Binding a DUF1364 family protein with an antibody Fv

The site on this bacterial DUF1364 family protein poses a problem of mixed chemistry. Its helices display glutamates close to arginines, while the neighbouring loops offer cysteines, a methionine, further charges and exposed backbone. An antibody has to meet both signs of charge and follow the shape of the loops, while paying for the water it strips from polar groups.

Target sequence: MNWRSEKLLAAARDLPCQRCGASDGTVVAAHSNQLRDGKGRSIKAHDYRIAALCYRCHMEIDQGSKMSREERVEAWESAHRRTIGALFEAGRIVCNGR

Starting Fv: VH: QVQLTESGPGLVAPSQSLSITCTVSGFSLTGVENHWVRQPPGKGLEWLVVILNEERNGYNSALKSRLSISKDNSKSQVFLKMNSLQTDDTAMYYCARGVSMAYWGQGTTLTVSS VL: DIELTQSPATLSVTPGDSVSLSCRASQSNFGELHWYQQKSHESPRLLIKYVSTLRSGIPSRFSGSGSGTDFTLSINSVETEDFGMYFCQQRDITSATFGGGTKLEIK

Co-folded model of the target and the binder:
Amino acid sequence: MNWRSEKLLAAARDLPCQRCGASDGTVVAAHSNQLRDGKGRSIKAHDYRIAALCYRCHMEIDQGSKMSREERVEAWESAHRRTIGALFEAGRIVCNGR
Amino acid sequence: QVQLTESGPGLVAPSQSLSITCTVSGFSLTGVENHWVRQPPGKGLEWLVVILNEERNGYNSALKSRLSISKDNSKSQVFLKMNSLQTDDTAMYYCARGVSMAYWGQGTTLTVSS
Amino acid sequence: DIELTQSPATLSVTPGDSVSLSCRASQSNFGELHWYQQKSHESPRLLIKYVSTLRSGIPSRFSGSGSGTDFTLSINSVETEDFGMYFCQQRDITSATFGGGTKLEIK
């Protein structure tokens, strides 16, 4: 079963776009399209595999023919790394320590 | 294959402005980052600027007042402008593409000299 | 802005030696650390992206490691073609910073 958390998705939507920096009200929690992240036909990847992307960046990465497949995957992965980092730095994700 | 080619004036007098162009072939400029990086003779790499799209740019904070970047997607060209050139702006100027700067041009030399 | 400190500034070795090059960042960037090689009279070449991911086509004798603010490029059994400059680079959304570089030269 894929991992789900609406709280995590909502927190990601509060960030500026992690590709271009936009705070234009269009930021979504964009899921990975990679099979290794639990993506399937009509099944979204795990909610911990998301990137905060504005509409423009999301469309360019997800559906654009202007980048190679490798460039699209890298752009998404970079935005994902920044999203997770930003959520930790904002205290929206915490690690329960010892 | 993505290829990047820089072109510029070569030699410029102090106090003048630099205009250099990066021409990209193989893929569109839309949706992909382009960077300018310079290297003074015998020295390291200095990042200058990135263009994400026509309204989203980032600049080296020490040089921001002298730099501007723009692009023309229809010509597949990225433009760097630098004002108030001094002799210590003498360097090789490279353009690079991608989040990890996976693609680089061969560079173009700028000499700033009286 | 992030500052990157590379050490040593110069590393003199004999082909066949194994070496490690250090890059230290003034703050963490959550793995947006990349390594580049620049041979004499050539453009920089991406070797390793995101700390440890080897770029396709780069020999497996190169590897990257590290976390937080401390990062290492390792070359197992240096070959004559490996001599040159090595730079680390760190990014955020709208900026990037290169380290000062390490020169790998023949002893």

Every structure and binding outcome here is computed, and none has been measured. Antibody residues are marked VH or VL and numbered sequentially along each chain. Each step mutates the parent sequence, meaning the best design up to that point, and is compared with it.

Step 1. VL I93, in CDR-L3, lies against Q18 and C20 in the target's cysteine loop and against its helical R82. What does VL I93P do? Prediction: Binding is reduced in the model, and the isoleucine stays. Proline still rests on target R82 but no longer packs against Q18 or C20. Its ring folds back onto the backbone, which probably leaves it unable to cover the loop as a branched side chain does.

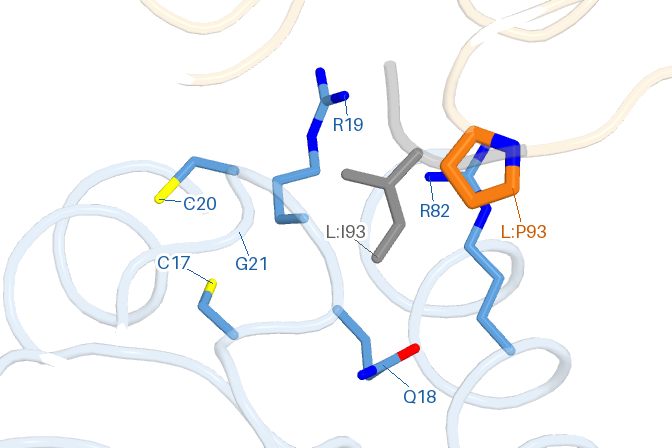
Close-up of VL I93P with the target's C17 to G21 loop and R82, showing the old side chain in gray, the new one in orange and target residues in blue. Dashes in these pictures mark polar contacts in a single prediction; the discussion ignores those that don't recur across predictions.

Step 2. VH R56, in CDR-H2, leans on target C20. How does VH R56N, which trades a long cation for a short amide, compare? Prediction: Predicted binding is essentially unchanged, so the parent sequence is kept. Asparagine preserves the contact with target C20 and adds a hydrogen bond to its backbone. That bond may gain little over one to water, and the positive charge seems dispensable in this parent.

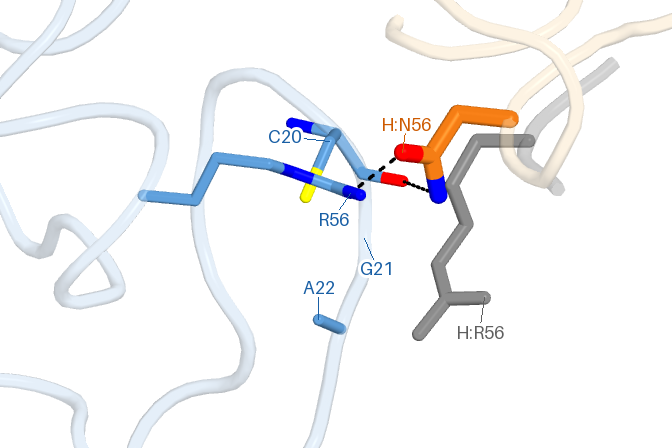
Close-up of VH R56N with target C20, G21, A22 and R56.

Step 3. VH S100, in CDR-H3, hydrogen-bonds to E74 on a target helix. What happens with VH S100Y, which carries the hydroxyl on an aromatic ring? Prediction: The predicted effect is strongly negative, and the mutation is dropped. The model cannot place this Fv on the target with confidence, so there are no new contacts to interpret. One plausible cause is that the ring needs far more room than serine occupies.

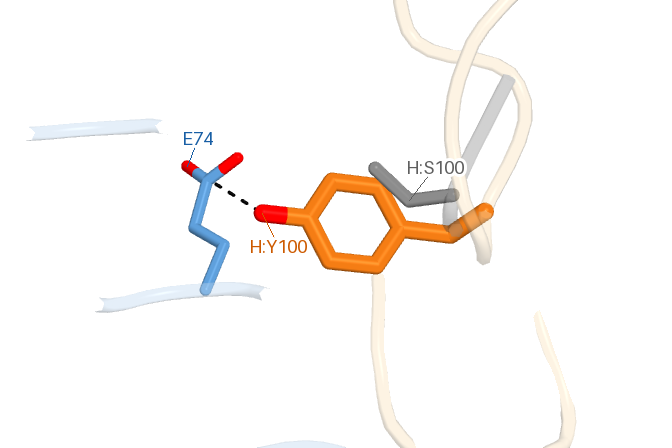
Close-up of VH S100Y with target E74.

Step 4. What if the same serine, the partner of target E74, becomes an acid through VH S100E? Prediction: This variant is much less likely to bind, by the model, and serine remains. No dependable bound structure emerges. Glutamate would replace a hydrogen-bond donor with a negative charge beside another carboxylate, although its greater length could equally be the trouble.

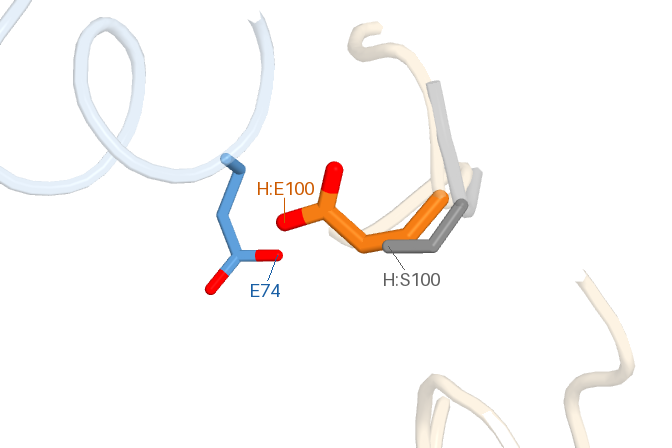
Close-up of VH S100E with target E74.

Step 5. VL I93V shortens by one carbon the side chain that touches target Q18, C20 and R82. Does that carbon matter? Prediction: The variant is expected to bind about as well as the parent sequence, which is retained. Valine gives up target R82 but holds on to Q18 and C20, and elsewhere VH R56 comes near the like-charged target R56. Proline showed the opposite packing pattern and fared worse, suggesting that the loop contact is the more valuable part of this position's job.

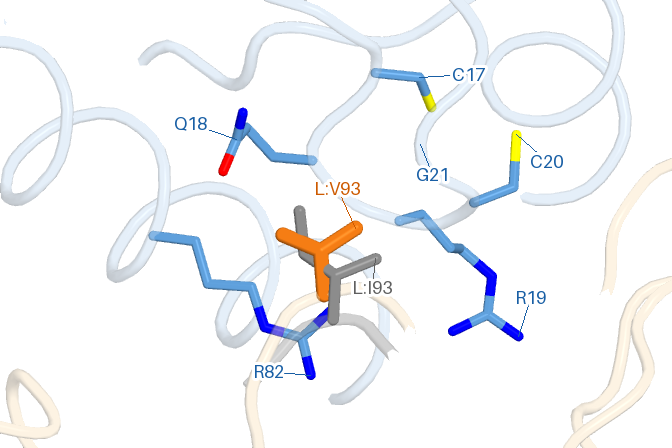
Close-up of VL I93V with the target's C17 to G21 loop and R82.

Step 6. VL Y50, in CDR-L2, hydrogen-bonds to target E74 and packs against both E74 and R81. How does the smaller ring of VL Y50H fare? Prediction: The predicted effect is positive, and this becomes the parent sequence. Histidine keeps the packing and hydrogen-bonds to both target residues. Its ring can donate at one nitrogen and accept at the other, which may suit a spot between an acid and a base. Other shifts could contribute: VH V99 settles against target E74 and A75, VL F30 meets target R82, and that arginine loses both an unfavorable approach to VL R91 and a salt bridge with VL E32.

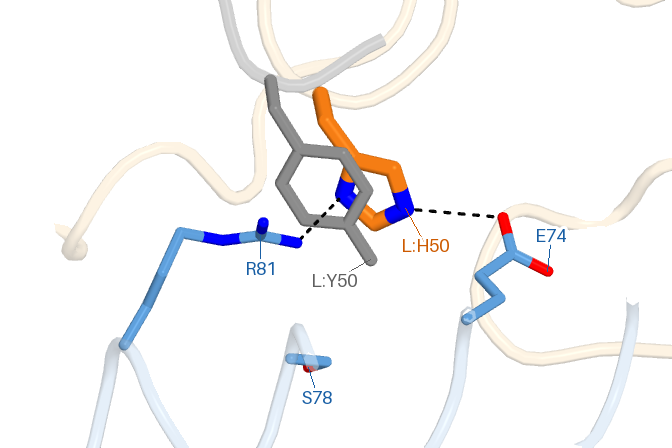
Close-up of VL Y50H with target E74, S78 and R81.

Step 7. With VL I93 still spanning target Q18, C20 and R82, what follows from the polar replacement VL I93N? Prediction: It is expected to be a far weaker binder and is not carried forward. Asparagine hydrogen-bonds to target R82 and packs against it, but lets go of Q18 and C20. VL H50 also loses its bond to target E74, and VL R91 again sits close to target R82. A new polar contact apparently cannot make up for the nonpolar cover on the loop.

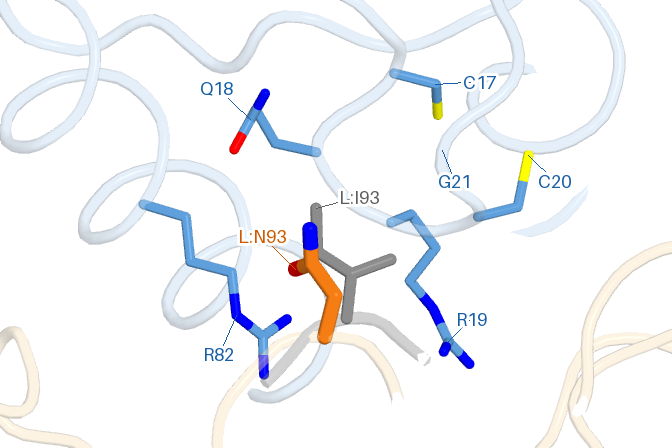
Close-up of VL I93N with the target's C17 to G21 loop and R82.

Step 8. VH S100K puts a positive charge in place of the serine that bonds to target E74. What is the result? Prediction: The mutation is predicted to destabilize the complex severely, and it is set aside. Although the charges are complementary, the model finds no convincing way to dock the Fv. Aromatic, acidic and basic replacements all fare badly here, so their shared increase in size is a likelier explanation than charge.

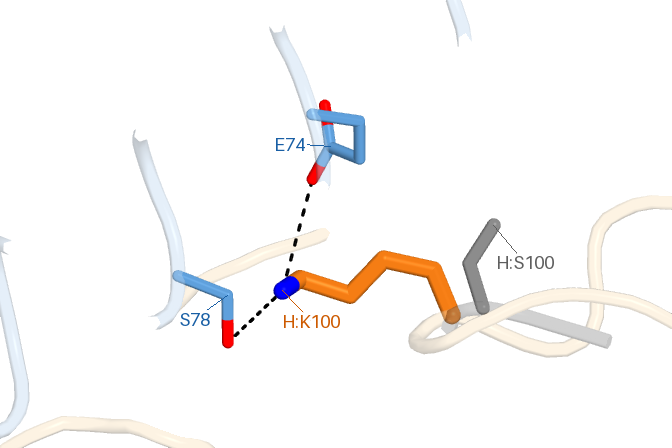
Close-up of VH S100K with target E74 and S78.

Step 9. VL I93A leaves only a methyl group where isoleucine meets target Q18, C20 and R82. How does the design respond? Prediction: Predicted binding is sharply reduced, so isoleucine is kept. Alanine only grazes the target's loop and R82. VL E32 switches its salt bridge from target R81 to R82, while VL D92 and VL F30 lose their contacts with R82. Being nonpolar is evidently not enough, and the side chain seems to need roughly the reach and branching of valine.

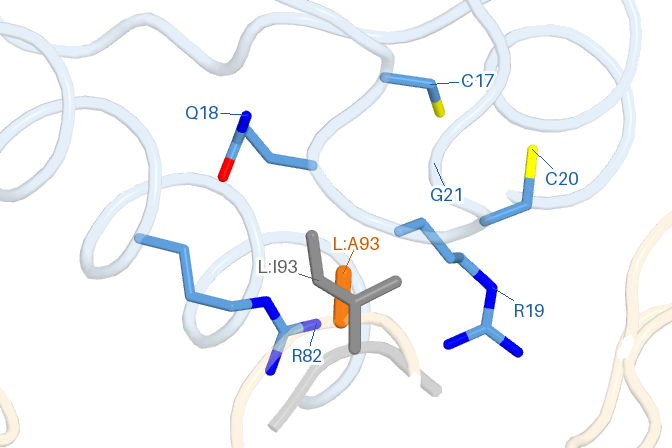
Close-up of VL I93A with the target's C17 to G21 loop and R82.

Step 10. VH L52, in CDR-H2, rests on target C20 in the current parent. What does VH L52Y change? Prediction: The variant is expected to be a stronger binder and takes over as the parent sequence. Tyrosine packs against target R19 and C20 and hydrogen-bonds to the R19 backbone. Around it, VH E33 gains a salt bridge with target R19, and VH R56 bonds to the backbone of target G21. A broad ring with a polar tip probably suits a loop that offers both a packing surface and free backbone groups.

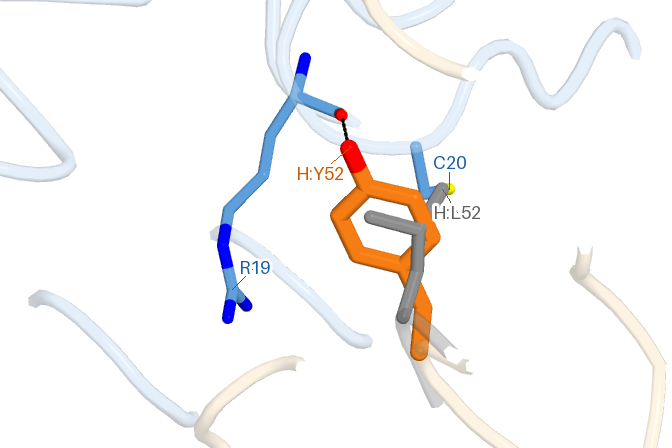
Close-up of VH L52Y with target R19 and C20.

Step 11. VH Y52 now covers target R19 and C20 and bonds to the R19 backbone. What is the effect of VH Y52K, another long hydrogen-bond donor? Prediction: The effect is strongly negative in the model, and tyrosine stays. Lysine keeps the backbone bond but loses the packing, and the salt bridge between VH E33 and target R19 disappears. VH R56 exchanges its bonds to the target's C20 and G21 backbone for a salt bridge with D24. The hydrogen bond alone thus seems insufficient, and a cation beside target R19 may add a penalty.

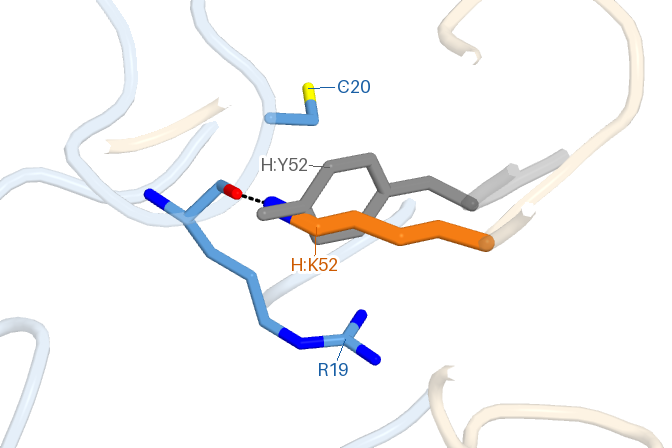
Close-up of VH Y52K with target R19 and C20.

Step 12. In CDR-H2, VH N53 only brushes target R56, whereas VH R56 lies along target C20, G21 and A22 and bonds to the C20 and G21 backbone. What comes of VH N53Y/R56G? Prediction: The predicted effect is about neutral, and neither mutation is adopted. The tyrosine hydrogen-bonds to target R19 and packs against C20, R56 and C57. The glycine makes no lasting contact, though VH N57 picks up a bond to the target's C20 backbone. Gains and losses may cancel, but the paired test cannot separate them.

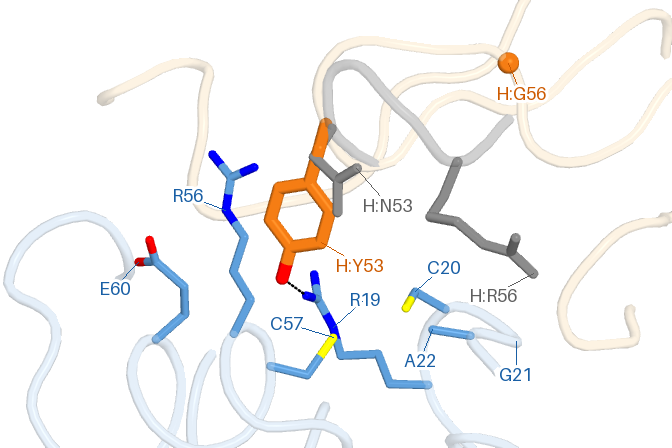
Close-up of VH N53Y/R56G with target R19 to A22, R56, C57 and E60.

Step 13. VH E54, in CDR-H2, is by now only lightly in touch with target R56, and VL T94, in CDR-L3, has no consistent partner. How does VH E54V/VL T94Q perform? Prediction: The pair is predicted to stabilize the complex, and both mutations enter the parent sequence. The valine has no regular target contact, while the glutamine bonds to the backbone of target C20 as VH R56 loses its own bond there. CDR-H1 also shifts: VH L29 packs against target K66, M67 and S68, and VH S28 and T30 leave K66. Glutamine's longer reach or this repacking could explain the gain, but neither mutation can be credited alone.

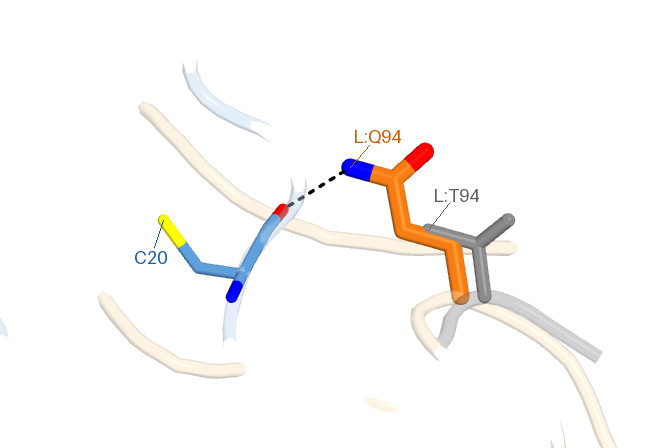
Close-up of VL T94Q with target C20.

Step 14. VH R97, at the base of CDR-H3, forms a salt bridge with target E71, and VL H50 bonds to target E74 and R81. What does VH R97K/VL H50Y do? Prediction: The design is far less likely to bind, by the model, and both mutations are discarded. Lysine maintains the salt bridge. Tyrosine packs against target E74 and R81 but bonds only to E74, and CDR-H1 reverts, with VH S28 and T30 touching the target in place of VH L29. The loss agrees with the preference for histidine in step 6, but the lysine may share responsibility.

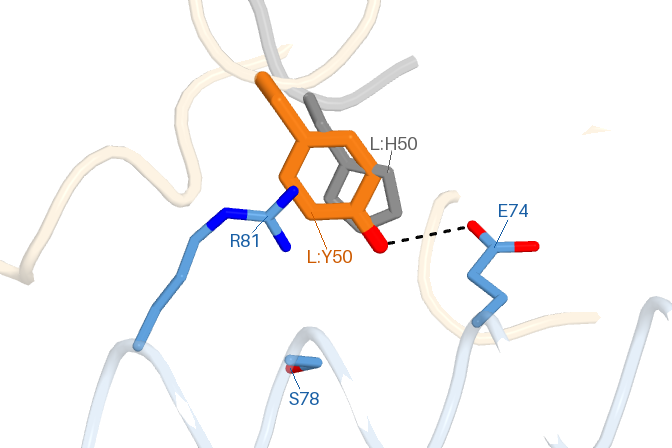
Close-up of VL H50Y with target E74, S78 and R81.

Step 15. VH V32, in CDR-H1, sits against target M67 and E71. What difference does the extra carbon of VH V32I make? Prediction: Modelled binding is about the same, and valine is retained. Isoleucine touches the same target residues, suggesting that the added carbon fits but finds little more to cover.

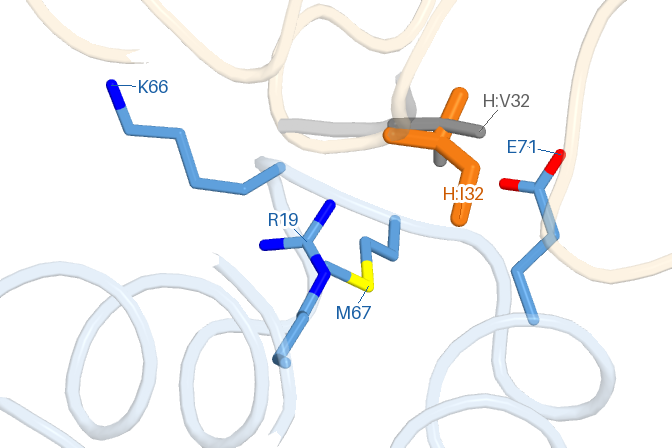
Close-up of VH V32I with target R19, K66, M67 and E71.

The best design overall comes from step 13 and carries VH L52Y/E54V and VL Y50H/T94Q. It is predicted to bind much better than the starting Fv, and its modelled interface is confident.

Final Fv: VH: QVQLTESGPGLVAPSQSLSITCTVSGFSLTGVENHWVRQPPGKGLEWLVVIYNVERNGYNSALKSRLSISKDNSKSQVFLKMNSLQTDDTAMYYCARGVSMAYWGQGTTLTVSS VL: DIELTQSPATLSVTPGDSVSLSCRASQSNFGELHWYQQKSHESPRLLIKHVSTLRSGIPSRFSGSGSGTDFTLSINSVETEDFGMYFCQQRDIQSATFGGGTKLEIK

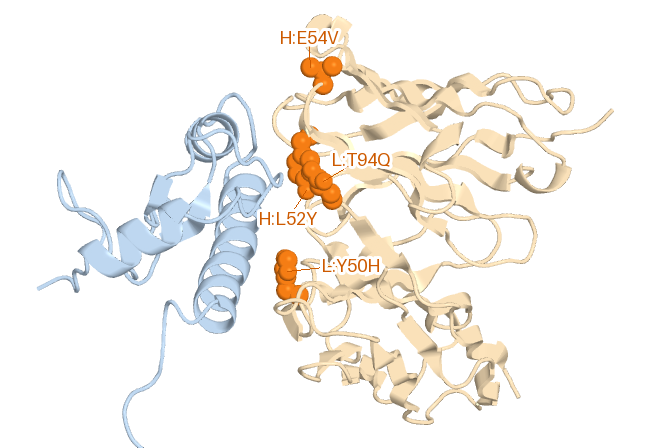
The whole final complex, with the target in pale blue, the Fv in pale orange and side chains that differ from the start as orange spheres.

What does this target want from a binder? At its Q18 to C20 loop, the predictions favor packing combined with backbone hydrogen bonds. That means tyrosine at VH 52 and a branched nonpolar residue, isoleucine or valine, at VL 93. VL Q94 adds a backbone bond, though its benefit is seen only together with VH E54V. At the target's E74 and R81, the predictions favor histidine at VL 50 and a small serine at VH 100 to meet E74.

In the final model, salt bridges join VH E33 to target R19, VH R97 to target E71, VL E32 to target R81 and VL D92 to target R82. VH L29 and V32 cover the target's M67 region, and VL F30 lies along the helix from target R81 to E89. The individual worth of these contacts is not established, while VH 32 tolerates isoleucine and VH 56 tolerates asparagine in the parents tested. The predictions argue against larger side chains at VH 100 whatever their charge, against proline, alanine or asparagine at VL 93, and against lysine at VH 52.